# Substitutions in a nanobody against a DUF2442 domain-containing protein

The surface this nanobody (VHH) covers on its target, a bacterial DUF2442 domain-containing protein, combines a helical patch, neighbouring strands and a loop. It offers nonpolar side chains, accessible backbone groups and several positive charges. All structures and outcomes described here are model predictions, and none comes from an experiment.

Target sequence: MEKLGPRVCVRIVSPSSGFKVKVEFDNGSKKEIDLEPYLHGPVFEPIRDNPALFRAMKIEGGTIAWPNGADIDPDVLYYGLKPARMEHSESARL

Starting nanobody: EVQLVESGGGLVQPGGSLTLSCAASGFTLSDYYMAWYRQAPGKKRELVAGIFNDKQIYYADSVKGRFTISRDNAKNSVYLQMNSLRAEDTAVYYCAAFELGEEVRSSSDYWGQGTLVTVSS

Folding the sequences together gives this model.
């Protein structure tokens, strides 16, 4: 497993189209990220199914979070890590 | 200044009903995702119901079919009708507002002080 760099926090998030967001991290880095691969499982299903709930995203604990308590690890967002559901032969979350 | 003020909490017997109200001031409800949360002693705060408009409503599984969220934009208020109450519904209930803006920074949500609901025989 590749060693991750310094920890980063999300400072700003802006919804763009579909499940894509523009993210600025506290180190000044900016990325456009498609959140769709991460929006699976019971806690994320309401977020996928309710556009207003998706858009009610906030910054909590240095990352993107939603009113129902779902969040996405900021290292996942910054380093482009794959979600656990992608392939059985690869490590989960990393 | 944004304020959310909850009311309508109280003591009720199992199987009873209560209506909670949340009066908002300092902003117009139409731009906000409005939500009810609850926190029972020793437990994490949980989202109970949320509403943006009549077609975008969320309920937690534990309250679905028993609770109804609604909003009245003319009165700048949100309501939670709670029917068939159970002991496990005992909690402090909080109204919250989340702005659906184009750019989100930390501290973009608003919370009321809470209203206590006790379901006890």
């Amino acid at each position: 497993m590749e060693k991750l760099g310094p920890r980063v926090c999300v400072r700003i998030v802006s919804p763009s189209s579909g499940f894509k967001v523009k993210v600025e991290f506290d180190n000044g880095s900016k990325k456009e990220i498609d959140l769709e691969p991460y929006l699976h499982g019971p806690v994320f299903e309401p977020i996928r199914d309710n556009p207003a709930l998706f858009r009610a995203m906030k910054i909590e604990g240095g990352t993107i979070a939603w009113p129902n308590g779902a969040d996405i690890d900021p290292d996942v967002l910054y380093y482009g890590l794959k979600p656990a559901r992608m392939e059985h032969s690869e490590s989960a979350r990393l | 200044e944004v304020q959310l003020v909850e009311s309508g909490g109280g003591l009720v017997q199992p199987g009873g009903s209560l209506t909670l109200s949340c009066a908002a001031s300092g902003f117009t409800l139409s731009d906000y995702y409005m939500a009810w949360y609850r926190q029972a002693p020793g437990k994490k705060r949980e989202l109970v119901a949320g509403i943006f408009n009549d077609k975008q409503i969320y309920y937690a599984d534990s309250v679905k079919g028993r609770f109804t969220i609604s909003r009245d934009n003319a009165k700048n208020s949100v309501y939670l009708q709670m029917n068939s109450l159970r002991a496990e519904d005992t909690a402090v209930y909080y109204c919250a507002a989340f702005e659906l803006g184009e750019e989100v920074r930390s501290s973009s949500d608003y919370w009321g002080q809470g209203t206590l609901v006790t379901v006890s025989s």

Numbering is sequential along each chain, without an antibody scheme. Initially, binder Y33, F52, Q56, Y58 and L100 cover the helical patch, while framework Y37 and L47 meet the loop at target P67. CDR3 runs along target I12 to S14 and also reaches target K58. Each candidate carries substitutions in the binder and is compared with the parent, the best design so far.

## Candidate 1: Y33I/F98A/S108M

In the parent, Y33 of CDR1 rests against target A52, L53 and A56. In CDR3, F98 lies on target K58 and P67, and S108 grazes that lysine. The calculation strongly disfavors the combination, and the parent stays. The candidate cannot be placed reliably on the target. Losing both rings may hollow out the interface, but no single substitution can be blamed.

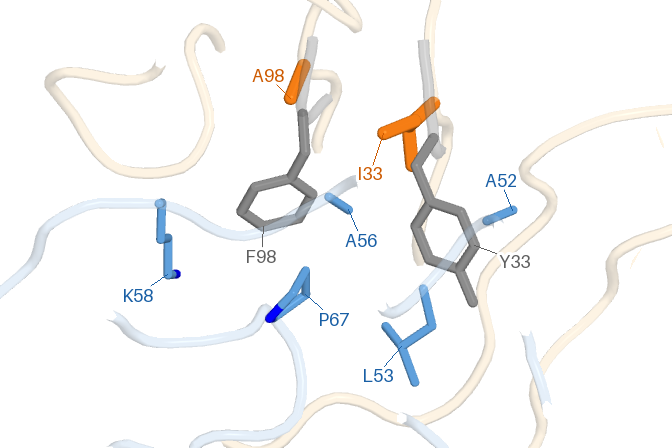
Y33I and F98A near target A52, L53, A56, K58 and P67, with old side chains gray, new ones orange and target residues blue. In every panel, a dashed line is a polar contact in that particular model; the discussion ignores those that don't recur across predictions.

## Candidate 2: I57E

I57 of CDR2 only brushes target N50. Computed binding goes down with glutamate, which finds no lasting partner. Contacts shift elsewhere: binder Y33 trades target A52 and L53 for P67, and binder L100 loses its packing against target R55. The cost may therefore be indirect, arising from how the binder sits on the helical patch.

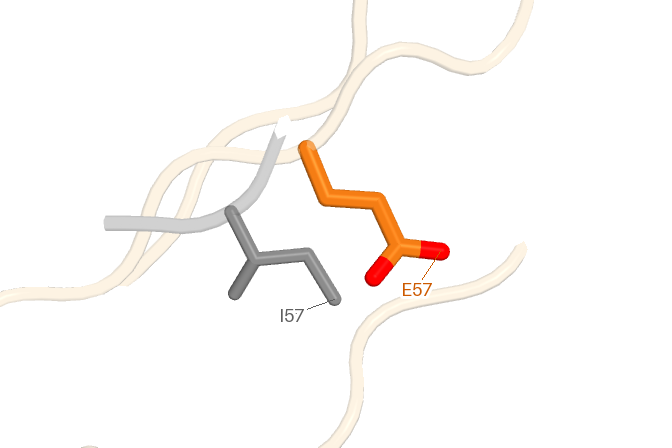
I57E, with no target residue close enough to be drawn.

## Candidate 3: S106P

S106 of CDR3 makes glancing contact with target R11 and I59. The proline variant is expected to be a stronger binder and becomes the parent. P106 settles against target I59. Its nonpolar ring plausibly suits isoleucine better than a hydroxyl does, and its restricted backbone may steady the loop.

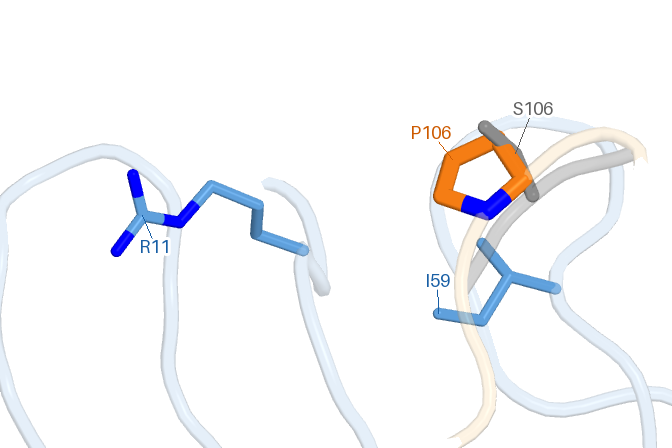
S106P beside target R11 and I59.

## Candidate 4: V104I

V104 of CDR3 forms a backbone-to-backbone hydrogen bond with target V13 and sits among target V13, M57 and K58. Computed binding is essentially unchanged, so the parent keeps valine. Isoleucine preserves these contacts and also reaches target P15. The site seems to accept either β-branched side chain, with little reward for the extra carbon.

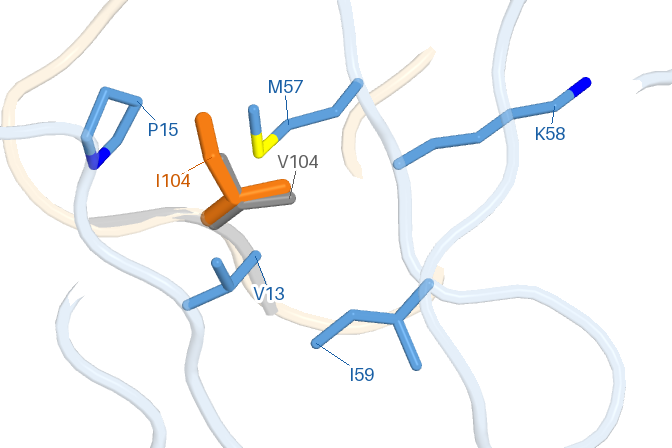
V104I among target V13, P15, M57, K58 and I59.

## Candidate 5: F98L

The ring of binder F98 lies across target K58 and P67. Leucine is disfavored by the calculation and is not kept. It retains target P67 but touches A56 in place of K58. Leucine may fit this surface less well, although that exchange of contacts need not be the cause.

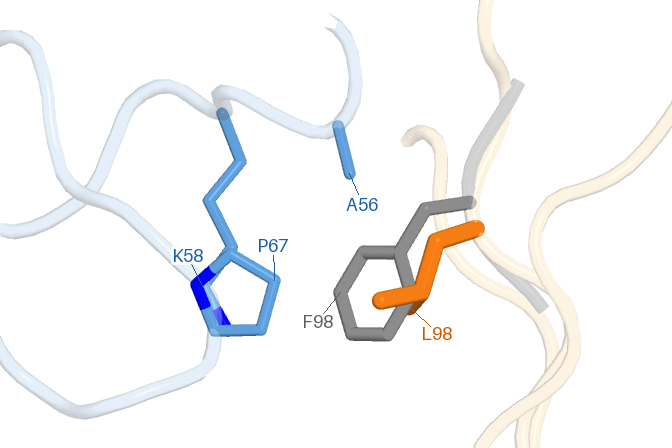
F98L near target A56, K58 and P67.

## Candidate 6: Y33F/F98G

This pair removes the hydroxyl from Y33, which contacts target A52, L53 and A56, and the side chain from F98, which contacts target K58 and P67. A weaker binder is expected. F33 meets target A56 and P67, while G98 has no persistent contact. The remaining ring may drift toward the vacated space, but the two effects cannot be separated.

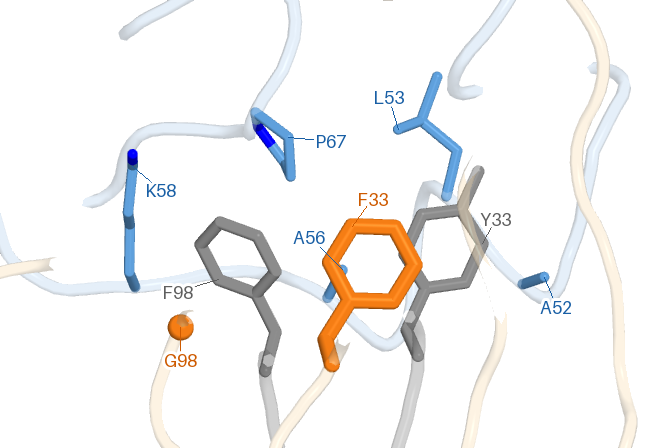
Y33F and F98G with target A52, L53, A56, K58 and P67.

## Candidate 7: Y58K

Y58 of CDR2 leans on target P46 and L53. With lysine, computed binding goes down sharply, and no dependable arrangement of the complex emerges. A flexible, charged side chain is probably a poor replacement for a broad ring over these nonpolar residues.

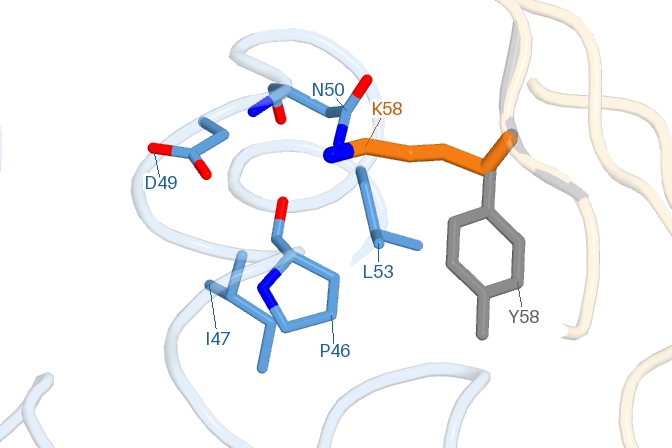
Y58K laid onto the earlier design's pose, near target P46, N50 and L53.

## Candidate 8: F52G/E99R/V104I

F52 of CDR2 touches target A52, E99 of CDR3 has no regular partner, and V104 adjoins target V13, M57 and K58. The calculation favors this candidate, and all three substitutions pass into the parent.

G52 scarcely reaches target A52, R99 remains unengaged, and I104 keeps the valine's contacts. Binder Q56 gains contact with target N50. Since V104I alone is neutral, the gain may involve the other two, perhaps by letting CDR2 settle without the phenyl ring, but neither is tested alone.

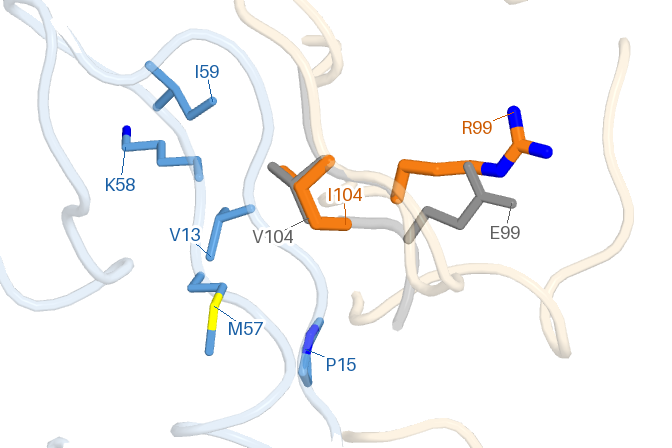
V104I and E99R, shown with target V13, P15, M57, K58 and I59.

## Candidate 9: Y58D

Aspartate replaces the binder tyrosine that covers target P46 and L53. The candidate is expected to bind more weakly than the parent. D58 hydrogen-bonds to target N50, but the ring's packing is gone. Also lost are the parent's salt bridge from binder D54 to target R55 and its hydrogen bond from binder Q56 to the target A52 backbone. The new polar contact apparently cannot compensate.

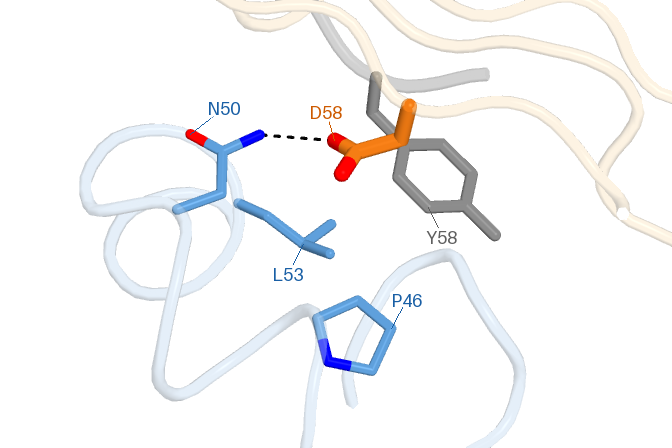
Y58D beside target P46, N50 and L53.

## Candidate 10: F98V

Valine takes the place of F98, which contacts target K58 and P67. The calculation shows no clear preference, and phenylalanine stays. V98 touches target A56, while binder Y33 picks up target P67 and binder I104 reaches target P15. These adjustments may offset the missing ring, which appears dispensable in this parent.

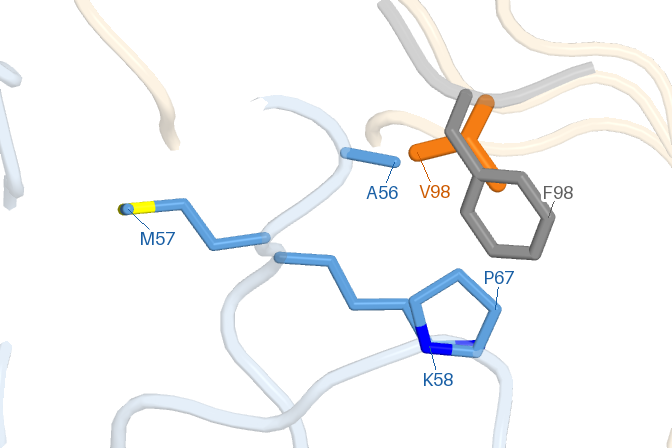
F98V near target A56, M57, K58 and P67.

## Candidate 11: D54E/Y58L

In CDR2, D54 forms a salt bridge with target R55, and Y58 covers target P46 and L53. Computed binding goes down. E54 loses the bridge despite keeping its charge, and L58 retains only target P46. The bridge from binder D109 to target K58 also disappears. Side-chain length and shape may matter at both sites, though their shares are unresolved.

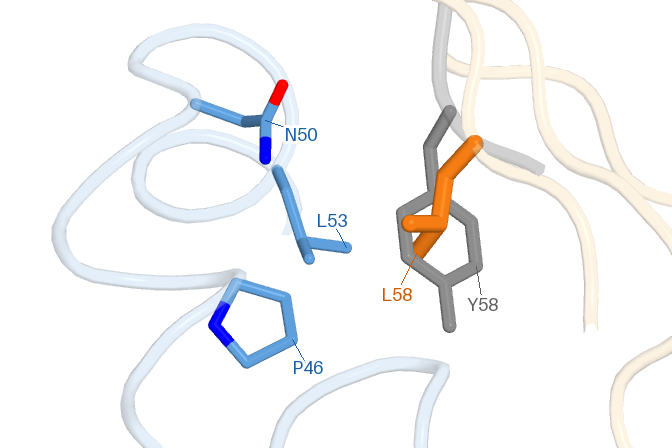
Y58L with target P46, N50 and L53.

## Candidate 12: Q56Y/I104Y

Binder Q56 touches target N50 and A52 and hydrogen-bonds to the latter's backbone, while I104 lies against target V13, M57 and K58. The pair is disfavored by the calculation. Y56 rests on target N50 and P51 without that hydrogen bond. Y104 keeps the backbone pairing with target V13, exchanges K58 for P15, and bonds to the target R55 backbone. Binder D54 loses its salt bridge, so disturbed CDR2 polar contacts may outweigh what the rings add.

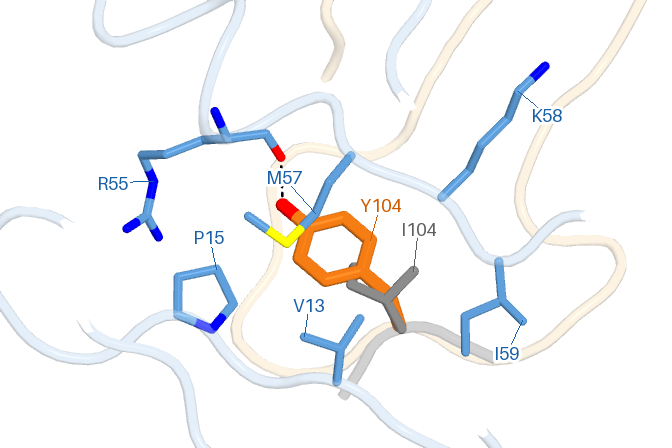
I104Y among target V13, P15, R55, M57 and K58.

## Candidate 13: Y33R/Y58W/F98R

Three binder rings change: Y33 on target A52, L53 and A56, Y58 on target P46 and L53, and F98 on target K58 and P67. A much weaker binder is expected, and its position on the target is uncertain. Arginines near target R55 and K58 could bring repulsion and spoil nonpolar packing, while the tryptophan's part is unknown.

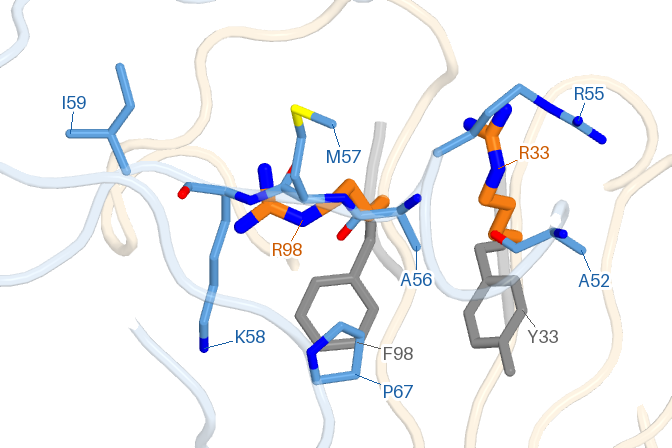
Y33R and F98R laid onto the earlier design's pose, near target A52, R55, A56, K58 and P67.

## Candidate 14: I104W

Binder I104 pairs with the backbone of target V13 and fits beside target M57 and K58. Tryptophan is heavily disfavored by the calculation. W104 lies on a different patch, formed by target I12, K22, V23, E24 and K30. The backbone pairing is lost, as is the hydrogen bond from binder E102 to target S14. The indole seems too large for the original site, displacing CDR3.

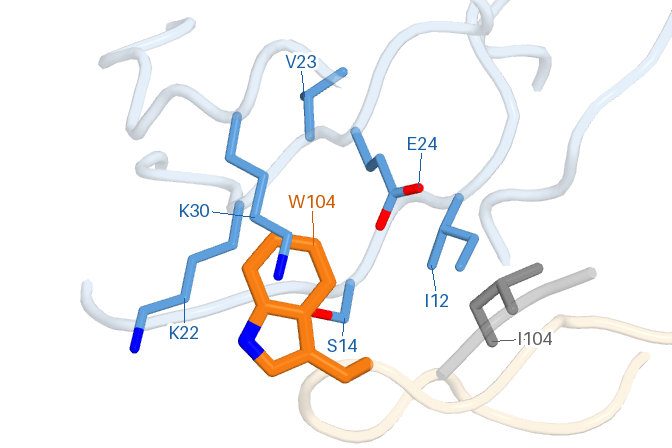
I104W with the old binder laid onto the new pose, near target I12, K22, V23, E24 and K30.

## Candidate 15: Y33V/Q56Y/Y58I

All three original residues face the helical region: Y33 at target A52, L53 and A56, Q56 at target N50 and A52, and Y58 at target P46 and L53. Computed binding falls steeply, leaving no trustworthy pose to inspect. Short, branched side chains may fail to span what the tyrosines cover, although Q56Y could also contribute.

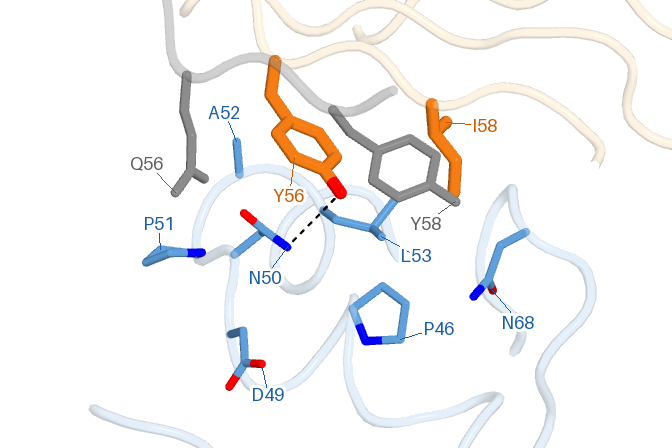
Q56Y and Y58I near target P46, N50, P51, A52 and L53.

## Candidate 16: Y33W/D54E/P106I

Binder Y33 contacts target A52, L53 and A56, D54 pairs with target R55, and P106 meets target I59. This candidate is expected to be a weaker binder. W33 keeps the tyrosine's partners and adds target P67, and I106 still meets target I59, but E54 forms no salt bridge. The same loss accompanies D54E in candidate 11, making it a plausible but unisolated cause.

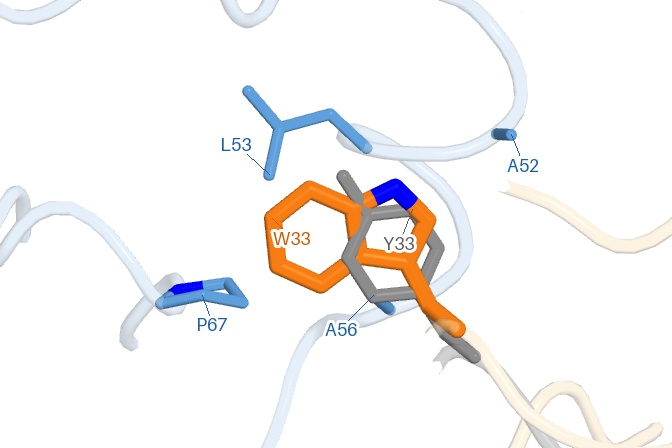
Y33W against target A52, L53, A56 and P67.

## Candidate 17: F98P

Proline replaces F98, the CDR3 residue over target K58 and P67. The calculation disfavors it by a wide margin and yields no reliable complex. Because valine is tolerated here, the likelier problem is the backbone: proline lacks an amide hydrogen and may distort the base of the loop.

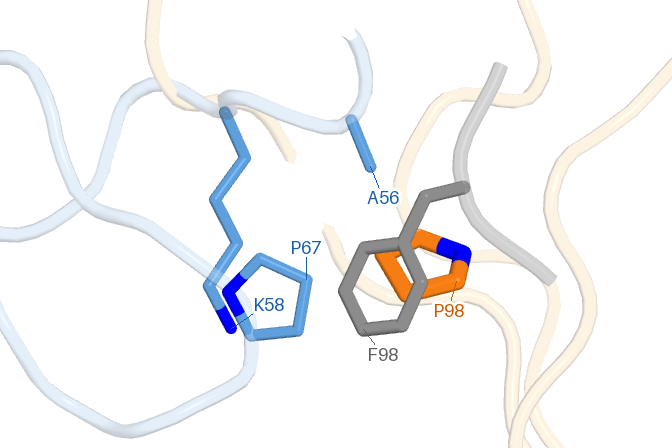
F98P laid onto the earlier design's pose, beside target A56, K58 and P67.

## Candidate 18: L29I/N53D

L29 of CDR1 has no sustained contact with the target, and N53 of CDR2 only skims target R55. Computed binding goes up, and both substitutions are carried forward. D53 joins binder D54 in bridging to target R55, while I29 stays off the interface. The hydrogen bond to target S14 passes from binder E102 to E103, and binder I104 loses contact with target M57 and K58. The added charge pairing is the likeliest explanation, though an indirect effect of L29I is not excluded.

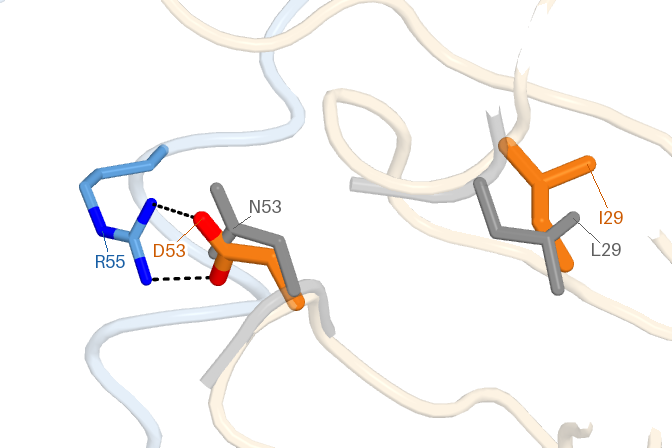
N53D and L29I, shown with target R55.

## Candidate 19: I104R

In this parent, I104 touches target V13 and pairs with its backbone. Arginine is disfavored by the calculation. R104 keeps those interactions, reaches target P15 and M57, and hydrogen-bonds to the backbones of target R55 and M57. The richer contacts do not explain the result. One possibility is the cost of partly burying a positive charge near target R55 and K58.

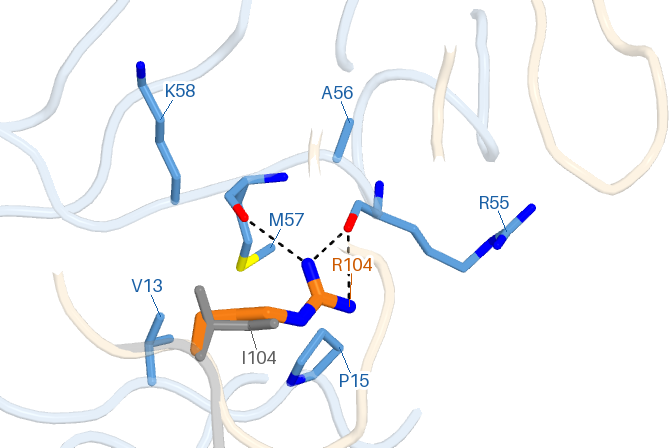
I104R among target V13, P15, R55, M57 and K58.

## The design carrying L29I/F52G/N53D/E99R/V104I/S106P

Candidate 18 is the best design overall. It is expected to be a much stronger binder than the starting nanobody, and its interface is predicted with confidence.

Final sequence: EVQLVESGGGLVQPGGSLTLSCAASGFTISDYYMAWYRQAPGKKRELVAGIGDDKQIYYADSVKGRFTISRDNAKNSVYLQMNSLRAEDTAVYYCAAFRLGEEIRPSSDYWGQGTLVTVSS

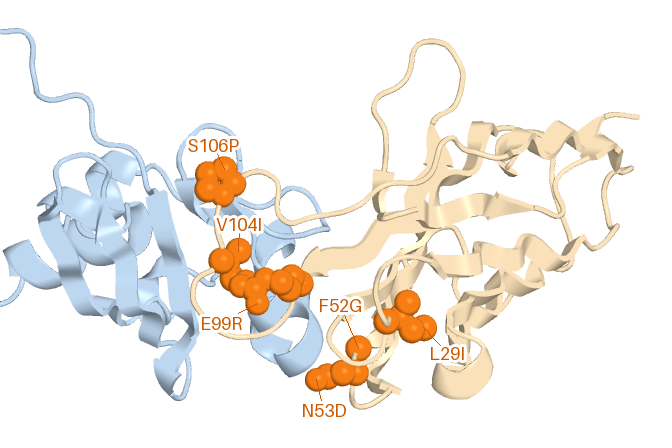
The whole final complex, with the target pale blue, the binder pale orange and side chains that differ from the start as orange spheres.

## What the predictions favor against this target

Over the helical patch, the predictions favor tyrosines at binder positions 33 and 58, covering target P46, A52, L53 and A56. The evidence is firmer at 58, where lysine and aspartate are each disfavored alone, whereas 33 changes only in combinations. Nearby, the preferred design offers aspartates at 53 and 54 to target R55, and Q56 to the target A52 backbone. Glutamate at 54 loses the salt bridge, and a ring at binder position 52 is not required.

Along the strands, the predictions favor valine or isoleucine at binder position 104, with its backbone paired to target V13, and proline at 106 against target I59. Binder position 98 accepts phenylalanine or valine, although leucine is disfavored in an earlier parent. Binder Y37 and L47 at target P67, L100 at target A56, and D109 at target K58 appear in both the starting and final interfaces but are never varied.

The changes to avoid, by these calculations, are proline at binder position 98, tryptophan or arginine at 104, glutamate at 57, charge at 58, and replacing Y33 together with Y58 or F98. Extra contacts alone do not ensure better computed binding. The favored designs keep the nonpolar patch covered and the backbone pairing intact, and the best of them meets the target's positive charges with well-placed aspartates.